# Tuning a minibinder against a VapC toxin

The target is a VapC family toxin from a type II toxin-antitoxin system of Nocardioides albidus.

Target sequence: MTALHLDTHVVVWLYIERHDKIPPDTRARISREPVRHSPIVRLELAYLQEIGRLTDSPDQVLGELDSALGLTETTHPFGHVVDKAAHPILGQPWFTRDPFDRLIVATALAEKSLLVTGDARIREHLPDHTIWD

Starting binder, 73 residues: MSRRLRRRYEEIDRLFNEFHDAMERGDGDEQARLSREIERRIEEFYRESGDEEMLAGLQRRWRKSRAFFIFKQ

Folding the sequences together gives this model.
């Protein structure tokens, strides 16, 4: 069973128990399937804390979700992820210039996993590689 | 849990969601009002239920809710 990769906003919404923001079928899959995240998610949580938008640490957030859901950070070689983010995505030009978005997407693709994301632009361009209900 | 206690719990859940909604729109007065209401409803729920475990869970959820400002995509 391939793991689900959680985007940063999904991690935050699960942490604060804002379950109404995540579609019911997606929540059900998160509960029963292996879940992982890119190291970039941890970096984004650290950034949110640095700018005052999150007062809890990345370790606290991710540790609680590990305890509750088995959420773990992928150990996929990061150089391989960077190579994927630096080259056309599935043979097409990247639909975003945001390097963090590219790296999060590339991580899920490198692990042949689905990205759980509410981001409409990502879902529009990668309908077969994302889930959001 | 009784039907009445279940409804009280569901109301607290809705208040958490309203609190985050007020935060997203920058409504500080509504955030302050909802903060007081949430704390009051948690106390009332505990007084009626006596459930220490549920109290701890609601207090933990409330602490986490105050620790976060909504992440924008």

The site on the toxin combines a hydrophobic helical patch (V12, Y15, I16), charged neighbors (E17, R18, E64) and a loop running from G52 to D56. Every change in binding below is a model's estimate from computed structures, with nothing measured. Each variant is built on the current lead, initially the starting binder, and compared with it.

## 1. What do E24R and F69M do?

Binder E24, in helix 1, forms salt bridges with target R18 and K21. F69, in the binder's tail, rests against target R53 and pairs with its backbone.

Prediction: Affinity is expected to fall sharply, and the variant cannot be placed reliably. Charge repulsion at position 24 is plausible, though F69M may contribute.

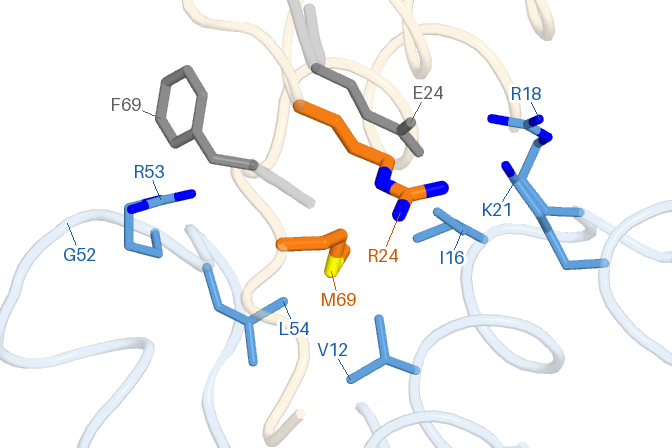
E24R and F69M with target R18, K21 and R53; old side chains are gray, new ones orange and target residues blue. In every panel, a dashed line is a polar contact in that particular model; only those that persist from model to model count as bonds in the text.

## 2. Does Q73N matter?

The binder's last residue, Q73, only grazes target H9 and D119.

Prediction: Expected affinity is essentially unchanged, and the lead stays. The shorter asparagine makes no lasting contact, but there was probably little to lose.

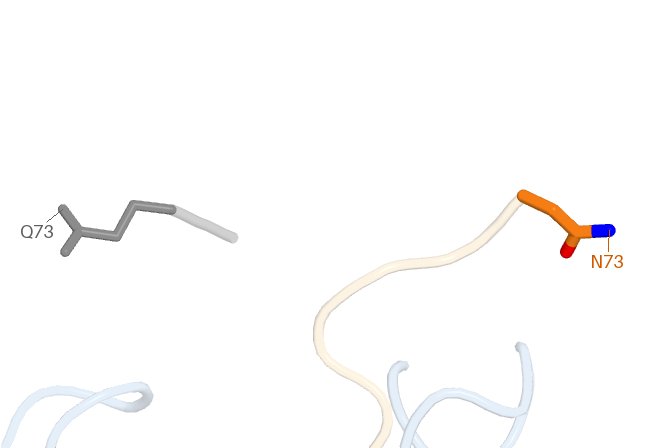
Q73N, with the old binder overlaid on the new pose and no target residue close enough to draw.

## 3. How do H20Y and R61H fare?

Binder H20 lies against target I16 and R18. R61, in helix 3, grips target E17 through a salt bridge and a hydrogen bond to its backbone.

Prediction: Computed affinity drops steeply, leaving no trustworthy binding mode. Tyrosine may crowd the site, or histidine may lack arginine's reach.

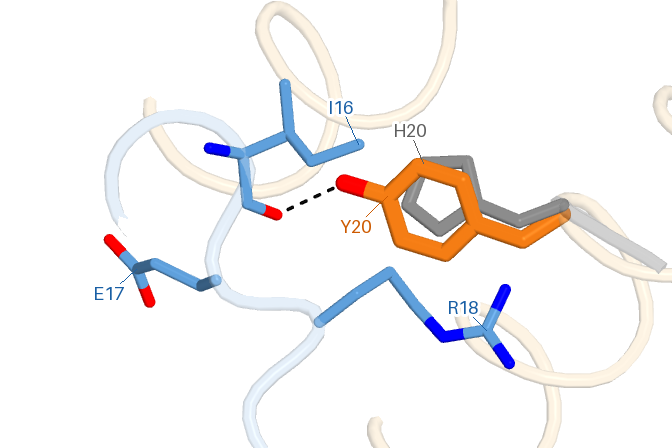
H20Y beside target I16, E17 and R18.

## 4. What about N17E?

Binder N17 packs against target R18 and hydrogen-bonds to it.

Prediction: This mutation alone is expected to reduce affinity greatly. An acid beside arginine looks attractive, but nearby target D20 may repel it. Without a dependable structure, that remains a guess.

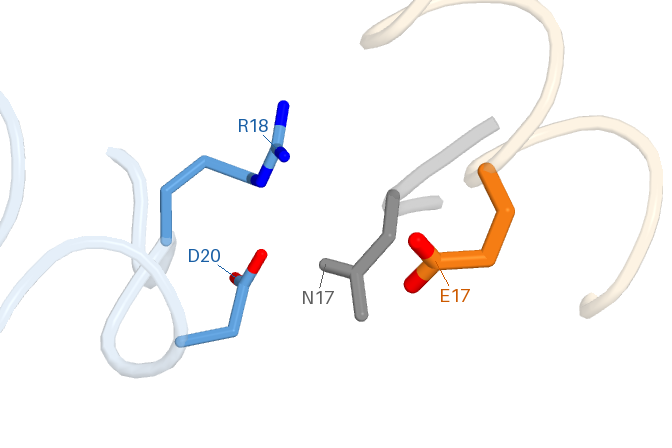
N17E near target R18 and D20.

## 5. What follows from N17L and R60F?

Hydrophobic side chains replace binder N17, the partner of target R18, and binder R60, which brushes target E64.

Prediction: Modelled affinity plunges, and the binder's placement is uncertain. Leucine cannot supply asparagine's side-chain hydrogen bond, a possible cause that is not separable from R60F.

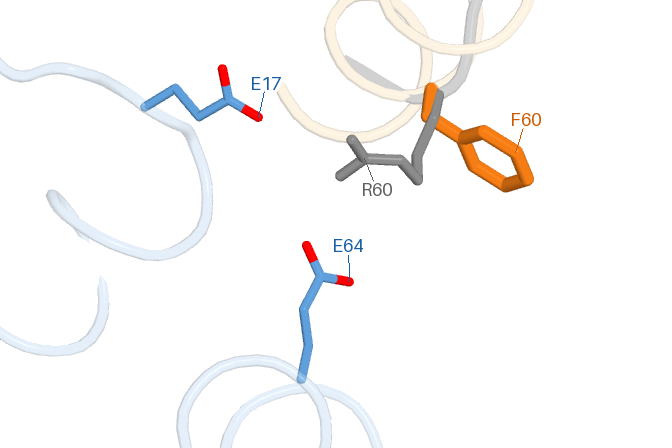
R60F overlaid on the earlier pose, with target E17 and E64.

## 6. How do D21S and R61M affect binding?

Binder D21 and R61 form salt bridges with target R18 and E17, respectively.

Prediction: A large loss of affinity is expected, with no convincing complex. Neutral replacements cannot keep these charge pairs, and either loss could matter.

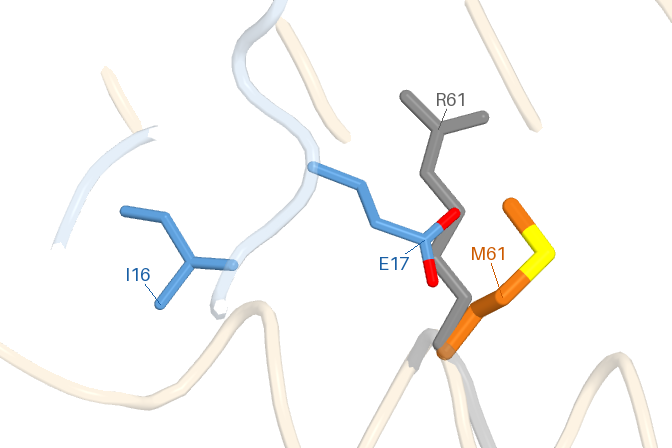
R61M beside target I16 and E17.

## 7. What does F69T change?

A small polar side chain replaces the binder ring that leans on target R53.

Prediction: Computed affinity holds about level, and the mutation is not kept. T69 retains the backbone hydrogen bond while binder F71 now packs against target R53, suggesting the ring at 69 is dispensable.

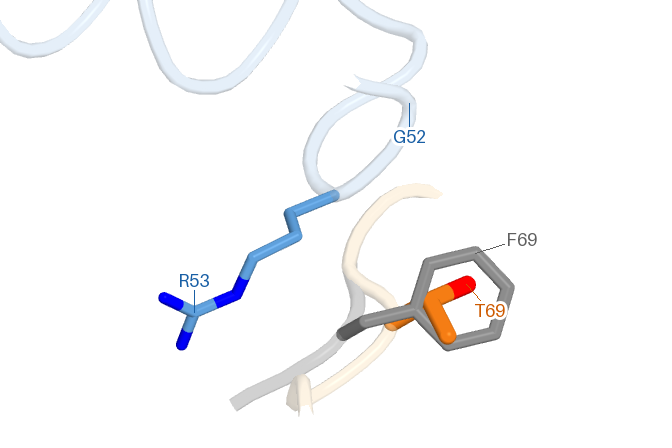
F69T with target G52 and R53.

## 8. What happens with N17D and Q73R?

The binder amide facing target R18 becomes an acid, and the terminal residue skimming target H9 and D119 turns positive.

Prediction: Expected affinity falls heavily, and no reliable arrangement emerges. The resemblance to N17E points toward position 17, although Q73R is not tested alone.

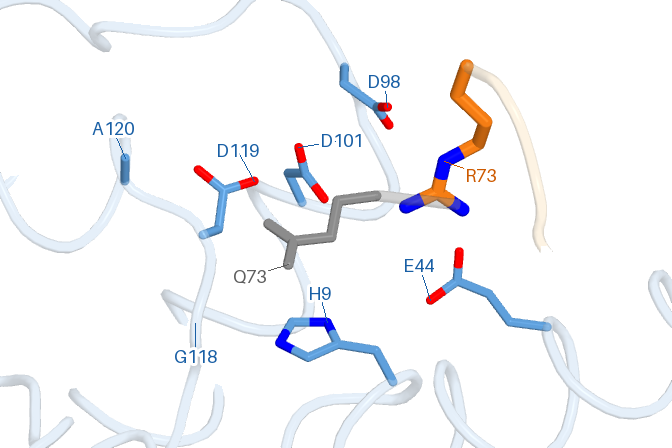
Q73R overlaid on the earlier pose, with target residues including H9, D98 and D119.

## 9. Where do R63N and Q73Y take the design?

Binder R63 forms a salt bridge with target D56, while Q73 sits loosely by target H9 and D119.

Prediction: The pair is expected to reduce affinity. The new contacts are unresolved, but losing the charge opposite D56 is a reasonable explanation.

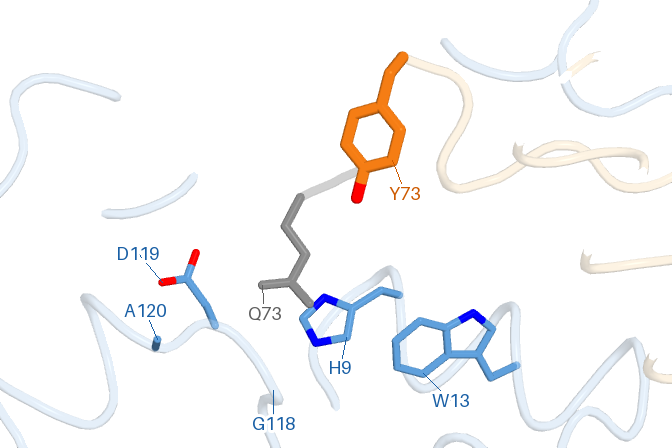
Q73Y overlaid on the earlier pose, near target H9, W13 and D119.

## 10. How about R61K and I70R?

Binder R61 engages target E17, and binder I70 uses its backbone to hydrogen-bond with target R53.

Prediction: Modelled affinity falls, without a clear docking geometry. Lysine may not reproduce arginine's hydrogen bonding, or R70 may repel target R53.

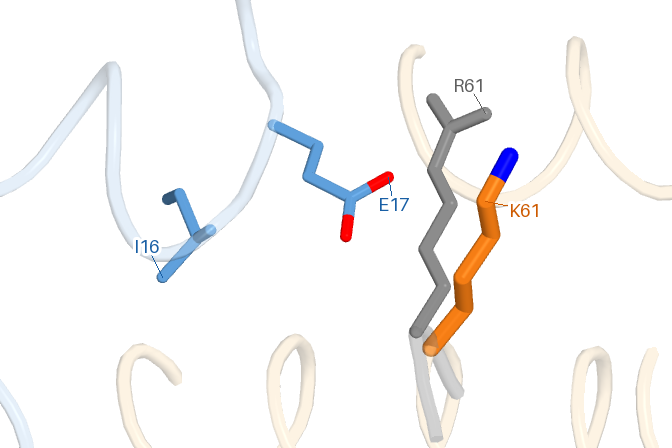
R61K next to target I16 and E17.

## 11. What comes of S65I and A67S?

In helix 3, binder S65 hardly reaches target I16, and A67 pairs with the backbone of target T55.

Prediction: Computed affinity rises, making this the current lead. I65 packs against I16, and S67 preserves the backbone pairing. Binder H20 gains a hydrogen bond to target R18, while binder K64 loses its packing against target E64. Burying more hydrophobic surface may help, but neither mutation is isolated.

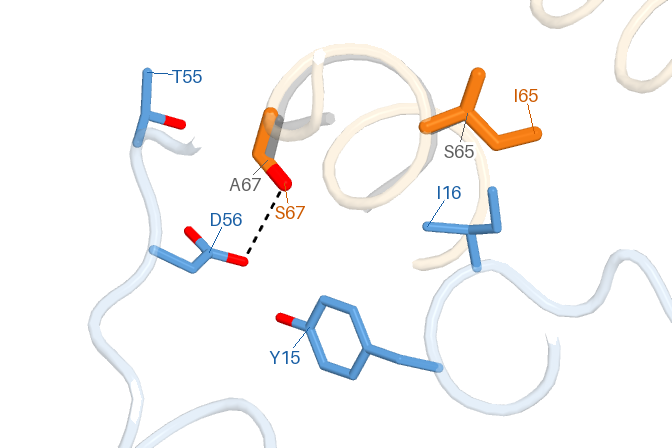
S65I and A67S with target Y15, I16, T55 and D56.

## 12. Does W62H make a difference?

Binder W62, also in helix 3, has no consistent contact with the target.

Prediction: W62H is expected to enhance affinity and joins the current lead. Histidine makes no stable contact either. Binder K64 regains its packing against target E64, and binder E24 loses its salt bridge to target K21. The contacts offer no clear explanation, so the effect may be indirect.

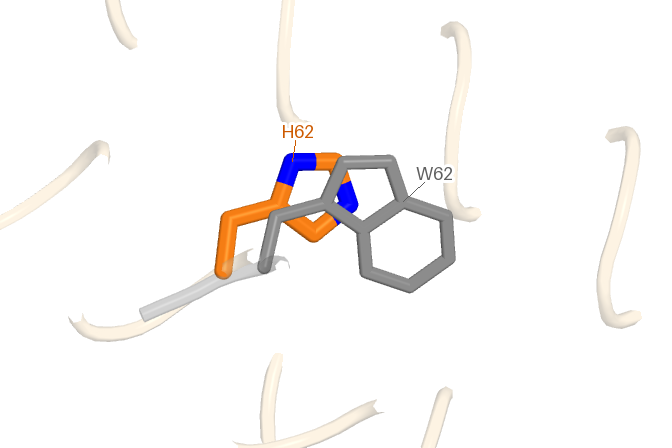
W62H, with no target residue near enough to show.

## 13. What is the effect of M23I and F69R?

Binder M23, in helix 1, lacks a regular target partner. F69 pairs with the backbone of target R53 and now rests against both R53 and T55.

Prediction: Modelled affinity rises sharply, and both mutations enter the current lead. I23 stays off the interface, and R69 keeps only the backbone bond. Binder F68 adds packing against target Y15, while binder R61 trades its salt bridge with target E17 for a hydrogen bond to the I16 backbone. The binder may seat better, through either mutation or both.

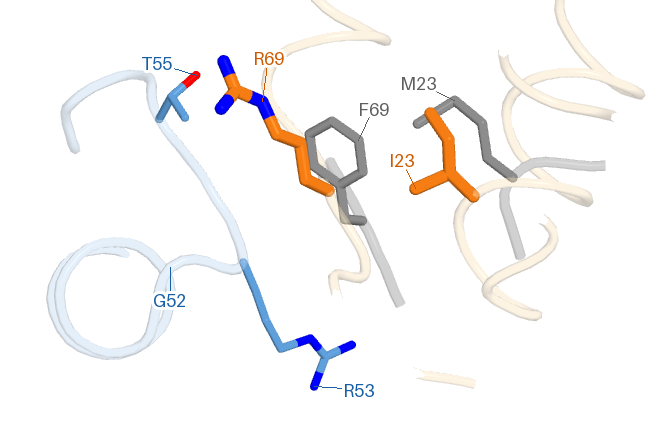
M23I and F69R, with target G52, R53 and T55.

## 14. How do F19Y and S67N compare?

Binder F19 makes no persistent target contact. In the current lead, S67 pairs with the backbone of target T55, and also touches and hydrogen-bonds to D56.

Prediction: Expected affinity drops far below the lead's. Y19 remains unengaged, N67 merely rests against T55, and binder F68 loses its packing against target Y15. Asparagine may be too bulky here.

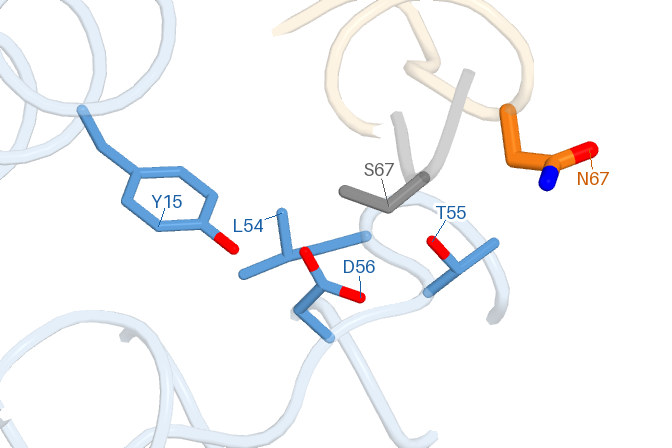
S67N with target Y15, L54, T55 and D56.

## 15. What if S67N is paired with D29R?

Binder D29, in helix 2, has no settled target contact, while S67 again starts out bonded to target T55 and D56.

Prediction: This pair is also expected to reduce affinity greatly. R29 finds no partner, and although N67 hydrogen-bonds to T55 and D56, binder F68 again loses target Y15. The shared S67N is the likely culprit, perhaps through poor fit.

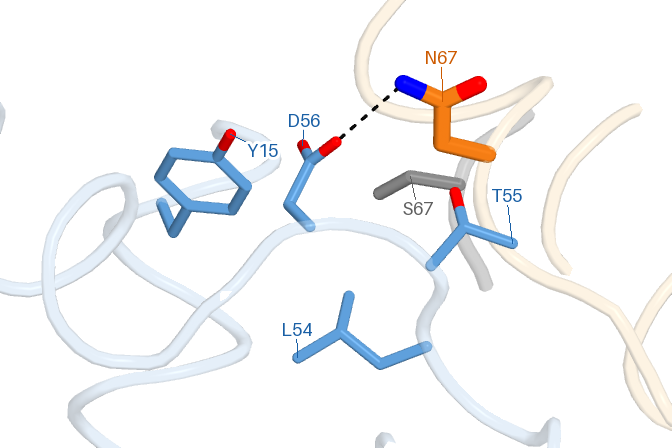
S67N in this variant, among target Y15, L54, T55 and D56.

## 16. What do R63W and R69I bring?

Binder R63 pairs with the charge of target D56, and R69 with the backbone of target R53.

Prediction: Computed affinity falls steeply, so the lead stands. I69 keeps the backbone bond, but W63 lies against D56 without a salt bridge, and binder S67 loses its packing there. Since position 69 tolerates threonine in variant 7, R63W seems the likelier cause.

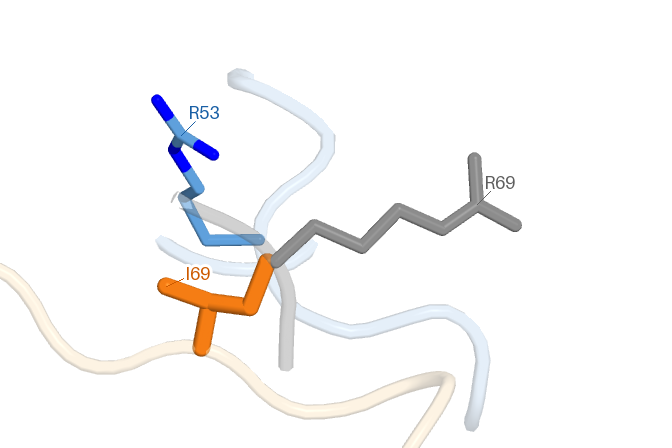
R69I by target R53, with the old binder overlaid on the new pose.

## What this target wants from a binder

The best design is variant 13, carrying M23I, W62H, S65I, A67S and F69R. Its predicted affinity is far above the starting binder's, and its interface is modelled with confidence.

Final sequence: MSRRLRRRYEEIDRLFNEFHDAIERGDGDEQARLSREIERRIEEFYRESGDEEMLAGLQRRHRKIRSFRIFKQ

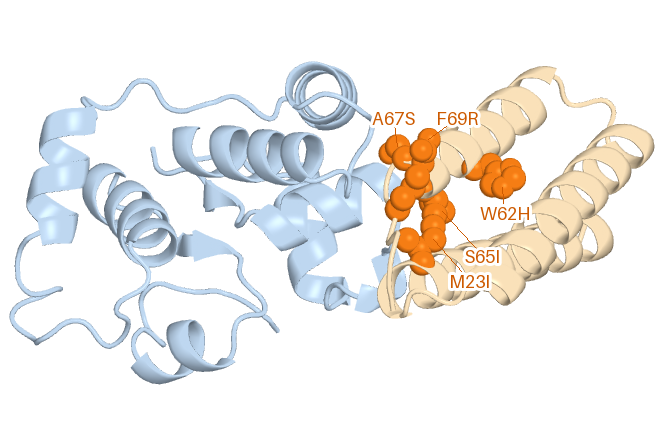
The final complex, with the target pale blue, the binder pale orange and mutated side chains as orange spheres.

The predictions favor hydrophobic binder residues over the target's helical patch: I65 on I16, and F68 across V12, Y15, I16 and loop residue L54. Around them, they favor keeping binder N17, H20 and D21 at target R18, and the long, positive R61, R63 and K64 facing target E17, D56 and E64.

Along the target's loop, the favored design pairs backbone to backbone, using a small serine at binder position 67 and arginine at the more tolerant 69. Binder I23 and H62 accompany predicted gains without steady contacts of their own.

The clearest thing to avoid is an acid at binder position 17. Asparagine at 67 and replacing the arginines at 61 or 63 also look unfavorable, though that evidence comes from paired mutations.